Mutating a minibinder against a putative GntR family regulator

The target was a putative GntR family transcriptional regulator.

Target sequence: MPEETILRGPALVDAVRDMIIRGELAPGSRVTEPALASAFNVSRVPIREAVRALAAEGFVELRHFGSPTVMNLTERVVHEVRTARAVLEPHTTRLAATQRSDADLAAIREILDEDDRAIDLGQMDRLHRLNSRFHDAVASASGNSVLGGFVHQLSARSEWINTASIPVDNRFFWRDHRDIYDAIEARDADRAESLMAEHVRRAATQPGAHDTGGDDGFTTH

Starting minibinder: SEAYRREGERLVRPVREAKTPEEKKRRLLQLAVFRAILYRMGLYSLERELYAFSNRVMAELKRQ

Folding the sequences together gives this model.
């Protein structure tokens, strides 16, 4: 078990991304590669590689001069992420309804069951991650790994945006997810697409993060 | 489970014993890395305990 704390490659990227999402590496802050290398008990090379991967994913801004920085969650960035989701996810959800396997359906169902358990146990801090996993599982069921990859990056950035904000009310999101699941299960492509379009649009009206490091802010009403 | 709980205690001790704010912050980063690992493994209860500890220490550092 303790030997599992040494991370490399994709697992290292995932762990650093989680630290950004959860606010341990704050928006606008400098990414100190030597400090991360020491904390992860690895050399600087895998950390530098992870930082470059996270820059490609939109979590880190590489700088011409100076240290990389965690992206600022400005109102513009939040809008751009949510707009991209509105273009892609209704279509990947339509494809999921026609292309999904029984195994894909079971994977989505497990996420919905985990969401119910987290709510019953009062583990509200898990709901943003479970939301991200739902969107990923639906996109994976589309049978299009290119679109699935894009949706995965958008879901991770949406999780970051949502975790940085003050949650308002997530109960509508889990009901939306069950309706989308039912449409996918029924292979109702038109309904699945419509429900996801409405779901993503409704999420776009939620309060967002305030960027304390930048001049622009995304604030709740 | 119990092995991860022992590792958590091993990482908490240097935070308590740190003599400078800079060393305390460095040790908190090591703990944050471990908390990220716990979260990825689904060990949410232990992760939350260590998060609460981190927040208390951060609050202490801000008062100084």
């Amino acid at each position: 078990m303790p030997e599992e704390t040494i991370l490399r490659g994709p697992a290292l990227v995932d762990a650093v991304r989680d630290m950004i999402i959860r606010g341990e590496l704050a928006p606008g802050s400098r990414v100190t590669e030597p400090a991360l290398a020491s904390a992860f008990n690895v050399s600087r090379v895998p950390i530098r590689e992870a930082v470059r991967a996270l820059a490609a994913e939109g979590f880190v801004e590489l700088r011409h001069f100076g240290s990389p920085t965690v992206m600022n969650l400005t109102e513009r960035v939040v809008h751009e992420v949510r707009t991209a989701r509105a273009v892609l996810e209704p279509h990947t959800t339509r494809l999921a309804a026609t292309q999904r396997s029984d195994a894909d359906l079971a994977a989505i169902r497990e996420i919905l069951d985990e969401d119910d358990r987290a709510i019953d146990l009062g583990q509200m801090d898990r709901l943003h991650r479970l939301n991200s996993r739902f969107h990923d599982a639906v996109a994976s069921a589309s049978g299009n790994s290119v679109l699935g990859g894009f949706v995965h990056q958008l879901s991770a950035r949406s999780e970051w945006i949502n975790t940085a904000s003050i949650p308002v009310d997530n109960r509508f999101f889990w009901r939306d997810h069950r309706d989308i699941y039912d449409a996918i299960e029924a292979r109702d492509a038109d309904r699945a697409e419509s429900l996801m379009a409405e779901h993503v649009r409704r999420a776009a009206t939620q309060p967002g993060a305030h960027d304390t490091g930048g001049d622009d802010g995304f604030t709740t009403h | 489970s119990e092995a991860y709980r022992r590792e958590g205690e091993r990482l908490v001790r240097p935070v308590r014993e740190a003599k400078t704010p800079e060393e305390k912050k460095r040790r908190l980063l090591q703990l944050a890395v471990f908390r990220a690992i716990l979260y990825r493994m689904g060990l949410y209860s232990l992760e939350r305990e260590l998060y609460a500890f981190s927040n208390r220490v951060m609050a202490e550092l801000k008062r100084q």

Nothing here was measured: every structure and outcome came from a prediction model.

1. The first variant combined Y4F and R35V. In the starting design, the initial baseline, binder Y4 hydrogen-bonded to target E4, while R35 formed a salt bridge with target E24 close to the like-charged R22. Predicted affinity fell sharply. The model could not place the variant reliably; losing both polar links may have been responsible, but their effects could not be separated.

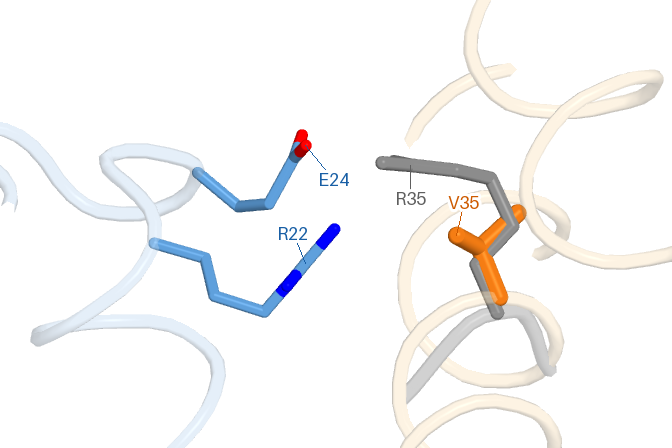
R35V laid onto the baseline pose near target R22 and E24, with the old side chain gray, the new one orange and target residues blue. Each close-up shows one of several predicted models, with close polar atoms joined by dashes; the discussion ignores those that don't recur across predictions.

2. R48V replaced an arginine in the binder's third helix that formed a salt bridge with target D125. This variant came out behind in the prediction. Its binding position was uncertain, but a short, nonpolar valine probably offered little to this polar patch.

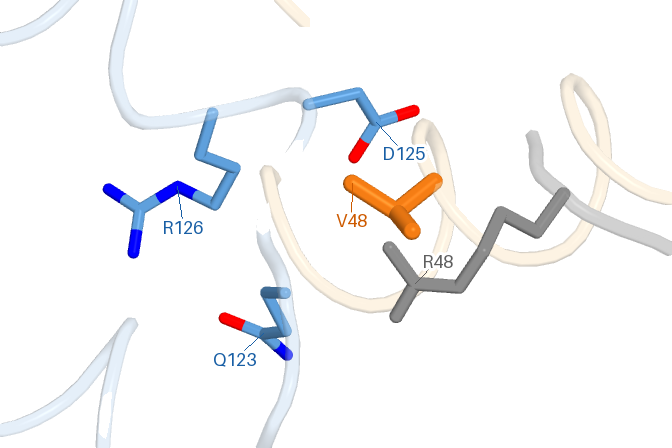
R48V beside target Q123, D125 and R126.

3. V33I added one carbon to a side chain in the binder's second helix that rested against target M19, A39 and F40. The variant was expected to be a much weaker binder. No dependable complex emerged, though such a cost for so small an addition suggested a tight fit around valine.

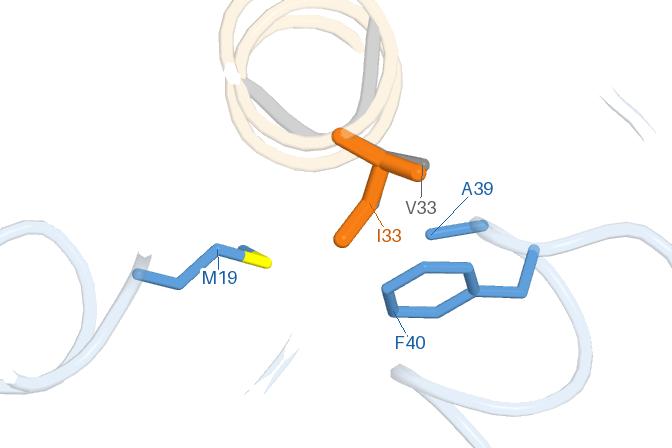
V33I laid onto the baseline pose, with target M19, A39 and F40.

4. Next came A32E with E47D. Binder A32, in the second helix, lay against target E24; E47, in the third, paired with target R22 near D125. The variant ranked far lower, and its placement was unresolved. The new glutamate may have been repelled by target E24, or the shorter aspartate may have struggled to reach R22.

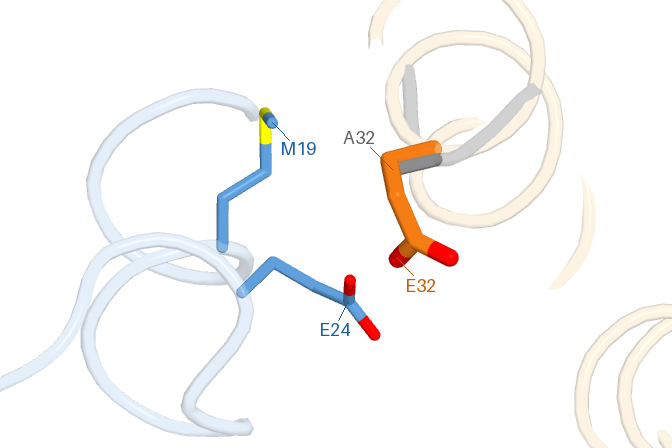
A32E laid onto the baseline pose, with target M19 and E24.

5. R26F and A36F put two aromatic rings on the second helix. Binder R26 had no lasting contact, and A36 only grazed target A15 and M19. Predicted affinity rose sharply, and this became the baseline. F26 lay against target A35, S38 and A39, while F36 reached L7, D14, A15 and D18. The binder shifted, gaining a hydrogen bond from its Y51 to the backbone of target R22 and losing the salt bridge from its R40 to target D14. Both rings plausibly helped by burying more surface.

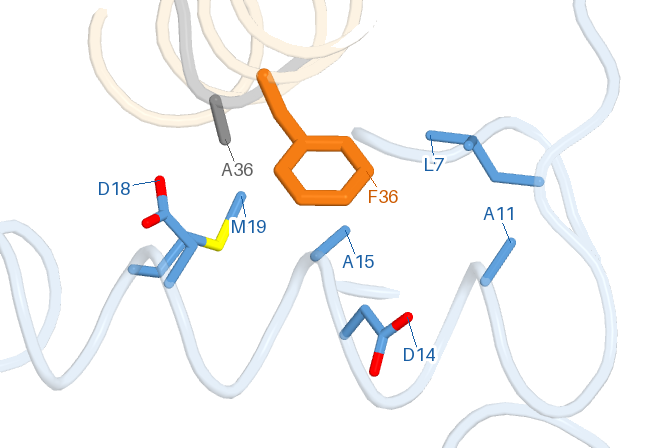
A36F among target L7, D14, A15, D18 and M19.

6. F36M and Y44D exchanged the binder ring covering target L7, D14, A15 and D18, and a third-helix tyrosine leaning on target R126. The pair ranked lower than the baseline. In a shifted pose, M36 touched target D18, M19 and R22, and D44 formed a salt bridge with R126. That charge pair apparently did not make up for the lost aromatic packing.

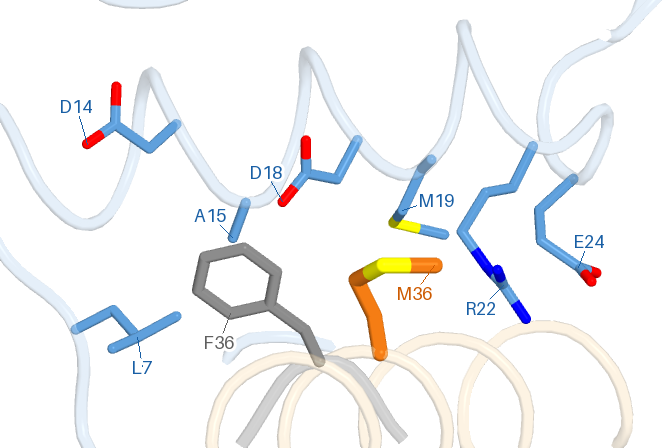
F36M with target L7, D14, A15, D18, M19 and R22.

7. L29P and F36I both altered the second helix, where L29 contacted target M19 and L36, and F36 spanned target L7, D14, A15 and D18. The prediction put this variant far behind. P29 merely brushed target A39, and I36 met A15, D18, M19 and R22 but missed L7 and D14. Proline lacks the backbone hydrogen that helices rely on, so helix strain may have compounded the poorer packing.

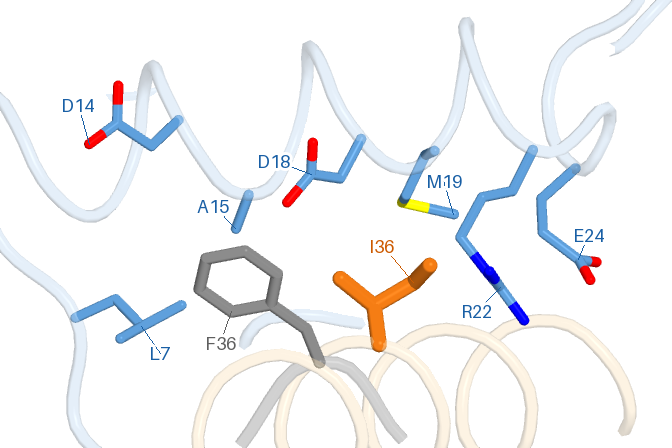
F36I with target L7, D14, A15, D18, M19 and R22.

8. E7I was paired with A32W. Binder E7, in the first helix, touched target M1 and hydrogen-bonded to its backbone; A32 sat against target M19 and E24. Predicted affinity fell steeply, and the model settled on no clear arrangement. Tryptophan may have been too bulky for alanine's place, although the lost hydrogen bond could also have mattered.

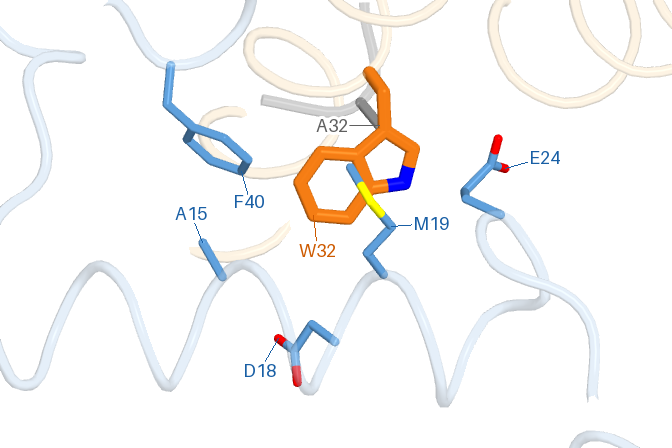
A32W near target A15, D18, M19, E24 and F40.

9. R48E reversed the charge of the binder arginine that lay against target D125 and formed a salt bridge with it. The variant came out ahead in the prediction and became the baseline. E48 contacted target Q123 and accepted a hydrogen bond from the backbone of R126, while binder E47 gained a salt bridge with target R129. These links apparently outweighed the old bridge. Valine could supply neither a bridge nor a side-chain hydrogen bond, which may explain variant 2.

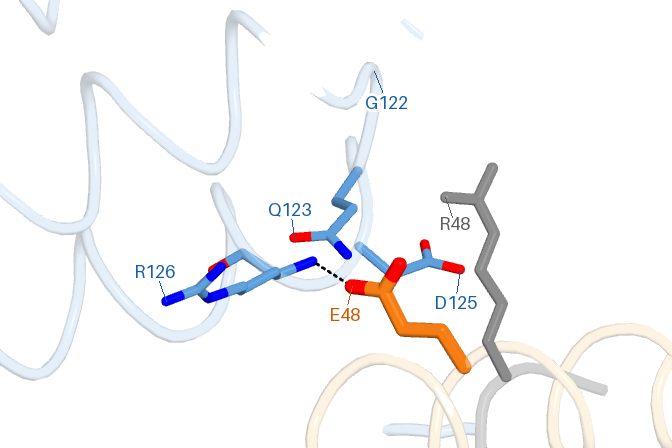
R48E beside target G122, Q123, D125 and R126.

10. F36Q, made alone, put a polar amide where the binder's ring met target L7, D14, A15 and D18. A much weaker binder was predicted. Q36 touched only target A15 and M19, and binder I37 lost contact with target T5. This isolated the importance of F36, whose broad ring probably covered the leucine, the alanine and the carbon portions of the aspartates better than glutamine could.

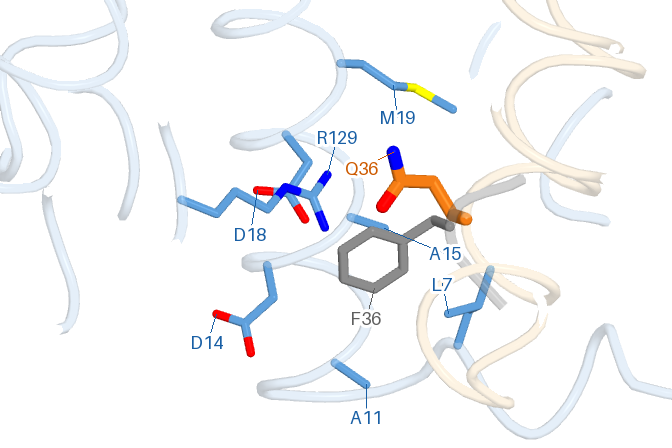
F36Q among target L7, D14, A15, D18 and M19.

11. L29Y came with M58R. Binder L29 touched target M19 and L36, while M58, in the third helix, rested on target E24. Predicted affinity was higher, and both mutations joined the baseline. Y29 kept leucine's partners and added target E24, L25 and A35. R58 formed a salt bridge with target E24 and hydrogen-bonded to the backbone of R22 and G23. The gain could have come from wider packing, arginine's fit to those polar groups, or both.

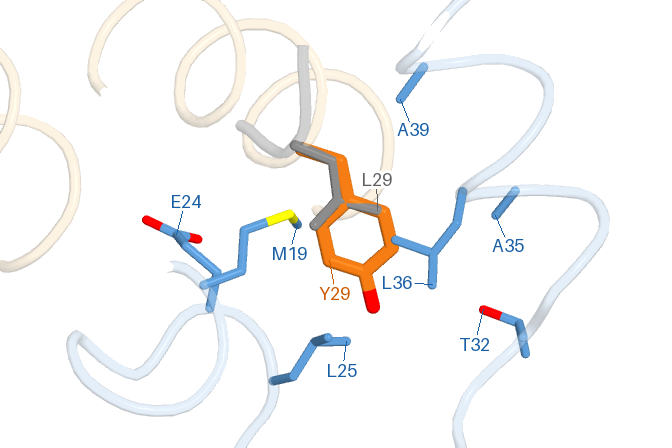
L29Y with target M19, E24, L25, A35 and L36.

12. I37V trimmed a second-helix side chain that lay against target T5 and L7. Predicted affinity was essentially unchanged, and the baseline kept isoleucine. V37 only skimmed target E4, T5 and L7, suggesting that close packing at this spot contributed little.

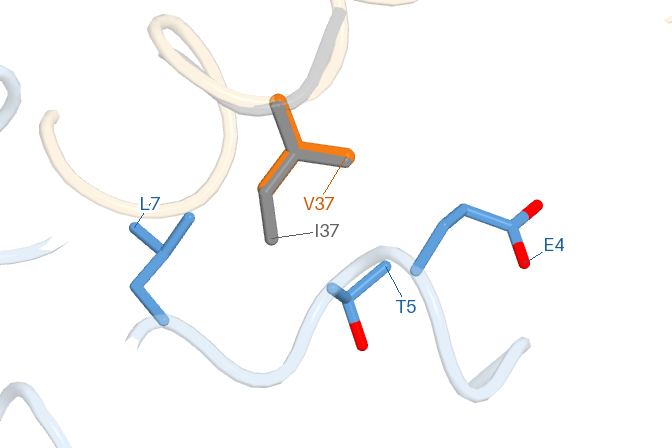
I37V beside target E4, T5 and L7.

13. Y51E replaced a third-helix tyrosine that contacted target R22 and D125 and hydrogen-bonded to the R22 backbone. The variant ranked far below the baseline. It could not be positioned with confidence, but the likely costs were the missing ring, the lost hydroxyl and a new negative charge near target D125.

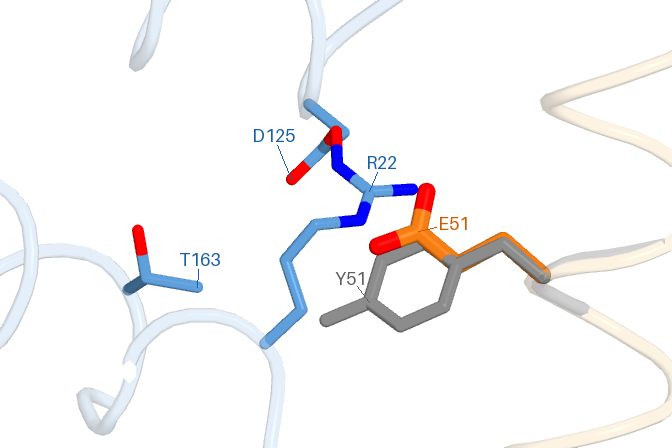
Y51E laid onto the baseline pose, with target R22, D125 and T163.

14. Y4L changed a first-helix tyrosine that, in this baseline, leaned on target M1. The two designs came out about level in the prediction, so Y4 stayed. L4 made no persistent contact, implying that this position was dispensable here. That cast suspicion on R35V in variant 1, although both the baseline and the substitution at position 4 differed.

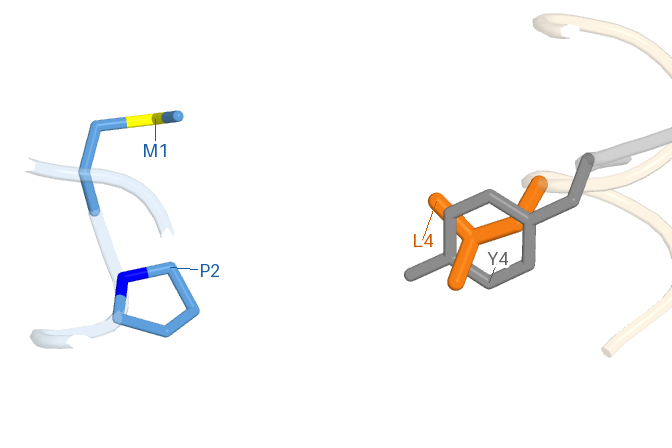
Y4L near target M1 and P2.

15. F26N and Y29N swapped two binder rings for small amides. F26 had touched target S38 and A39, and Y29 had covered M19, E24, L25, A35 and L36. Predicted affinity fell. N26 scarcely reached target A35, and N29 retained only M19. Asparagine was probably too short and polar for this largely nonpolar surface, though neither mutation was tested alone.

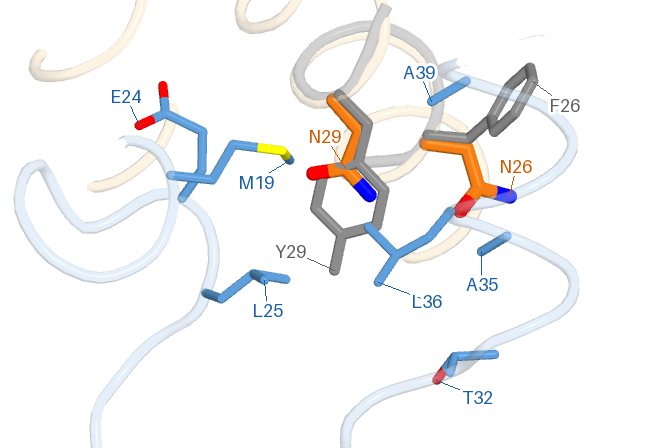
Y29N and F26N with target M19, E24, L25, A35, L36 and A39.

16. Y29R and K62Q changed the same binder tyrosine, spread over target M19, E24, L25, A35 and L36, and a third-helix lysine with no regular partner. The result was expected to be a weaker binder. R29 held only target M19, and binder V33 lost contact with target A39. Since Q62 also had no regular partner, losing the tyrosine's packing was the likelier cause.

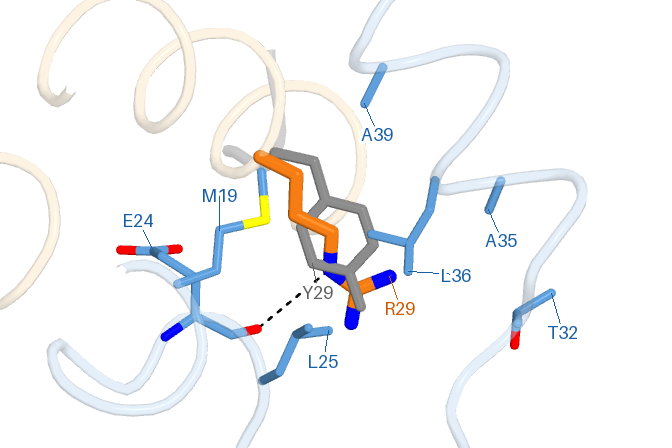
Y29R with target M19, E24, L25, A35, L36 and A39.

The best design overall was variant 11, which carried R26F, L29Y, A36F, R48E and M58R. It ranked far higher than the start, with a confidently predicted interface.

Final sequence: SEAYRREGERLVRPVREAKTPEEKKFRLYQLAVFRFILYRMGLYSLEEELYAFSNRVRAELKRQ

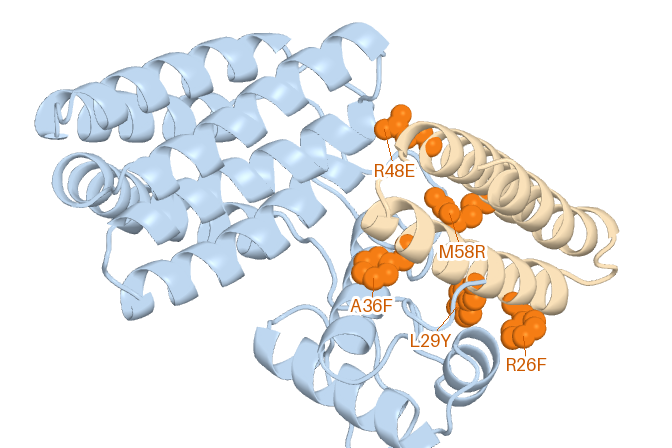
The final complex, with the target pale blue, the binder pale orange and side chains that differ from the start as orange spheres.

Against this target, the predictions favored aromatic packing along the binder's second helix. The clearest case was F36, over target L7, D14, A15 and D18. Paired mutations also supported Y29, across target M19, L25 and L36, and F26, beside target S38 and A39. Between the rings, compact side chains were preferred: valine at 33 and probably alanine at 32. Binder R35, paired with target E24, also seemed worth keeping.

On the third helix, the predictions favored side chains able to hydrogen-bond to the target's backbone: E48 to target R126, Y51 to R22 and, less certainly, R58 to R22 and G23. Salt bridges from binder E47 to target R22 and R129, and from R58 to target E24, accompanied them. Binder positions 4 and 37 tolerated the nonpolar swaps Y4L and I37V. The predictions argued against replacing the rings at 26, 29, 36 and 51, adding bulk at 32 or 33, placing valine at 48 or putting proline in the second helix, though several of those changes were only seen in pairs.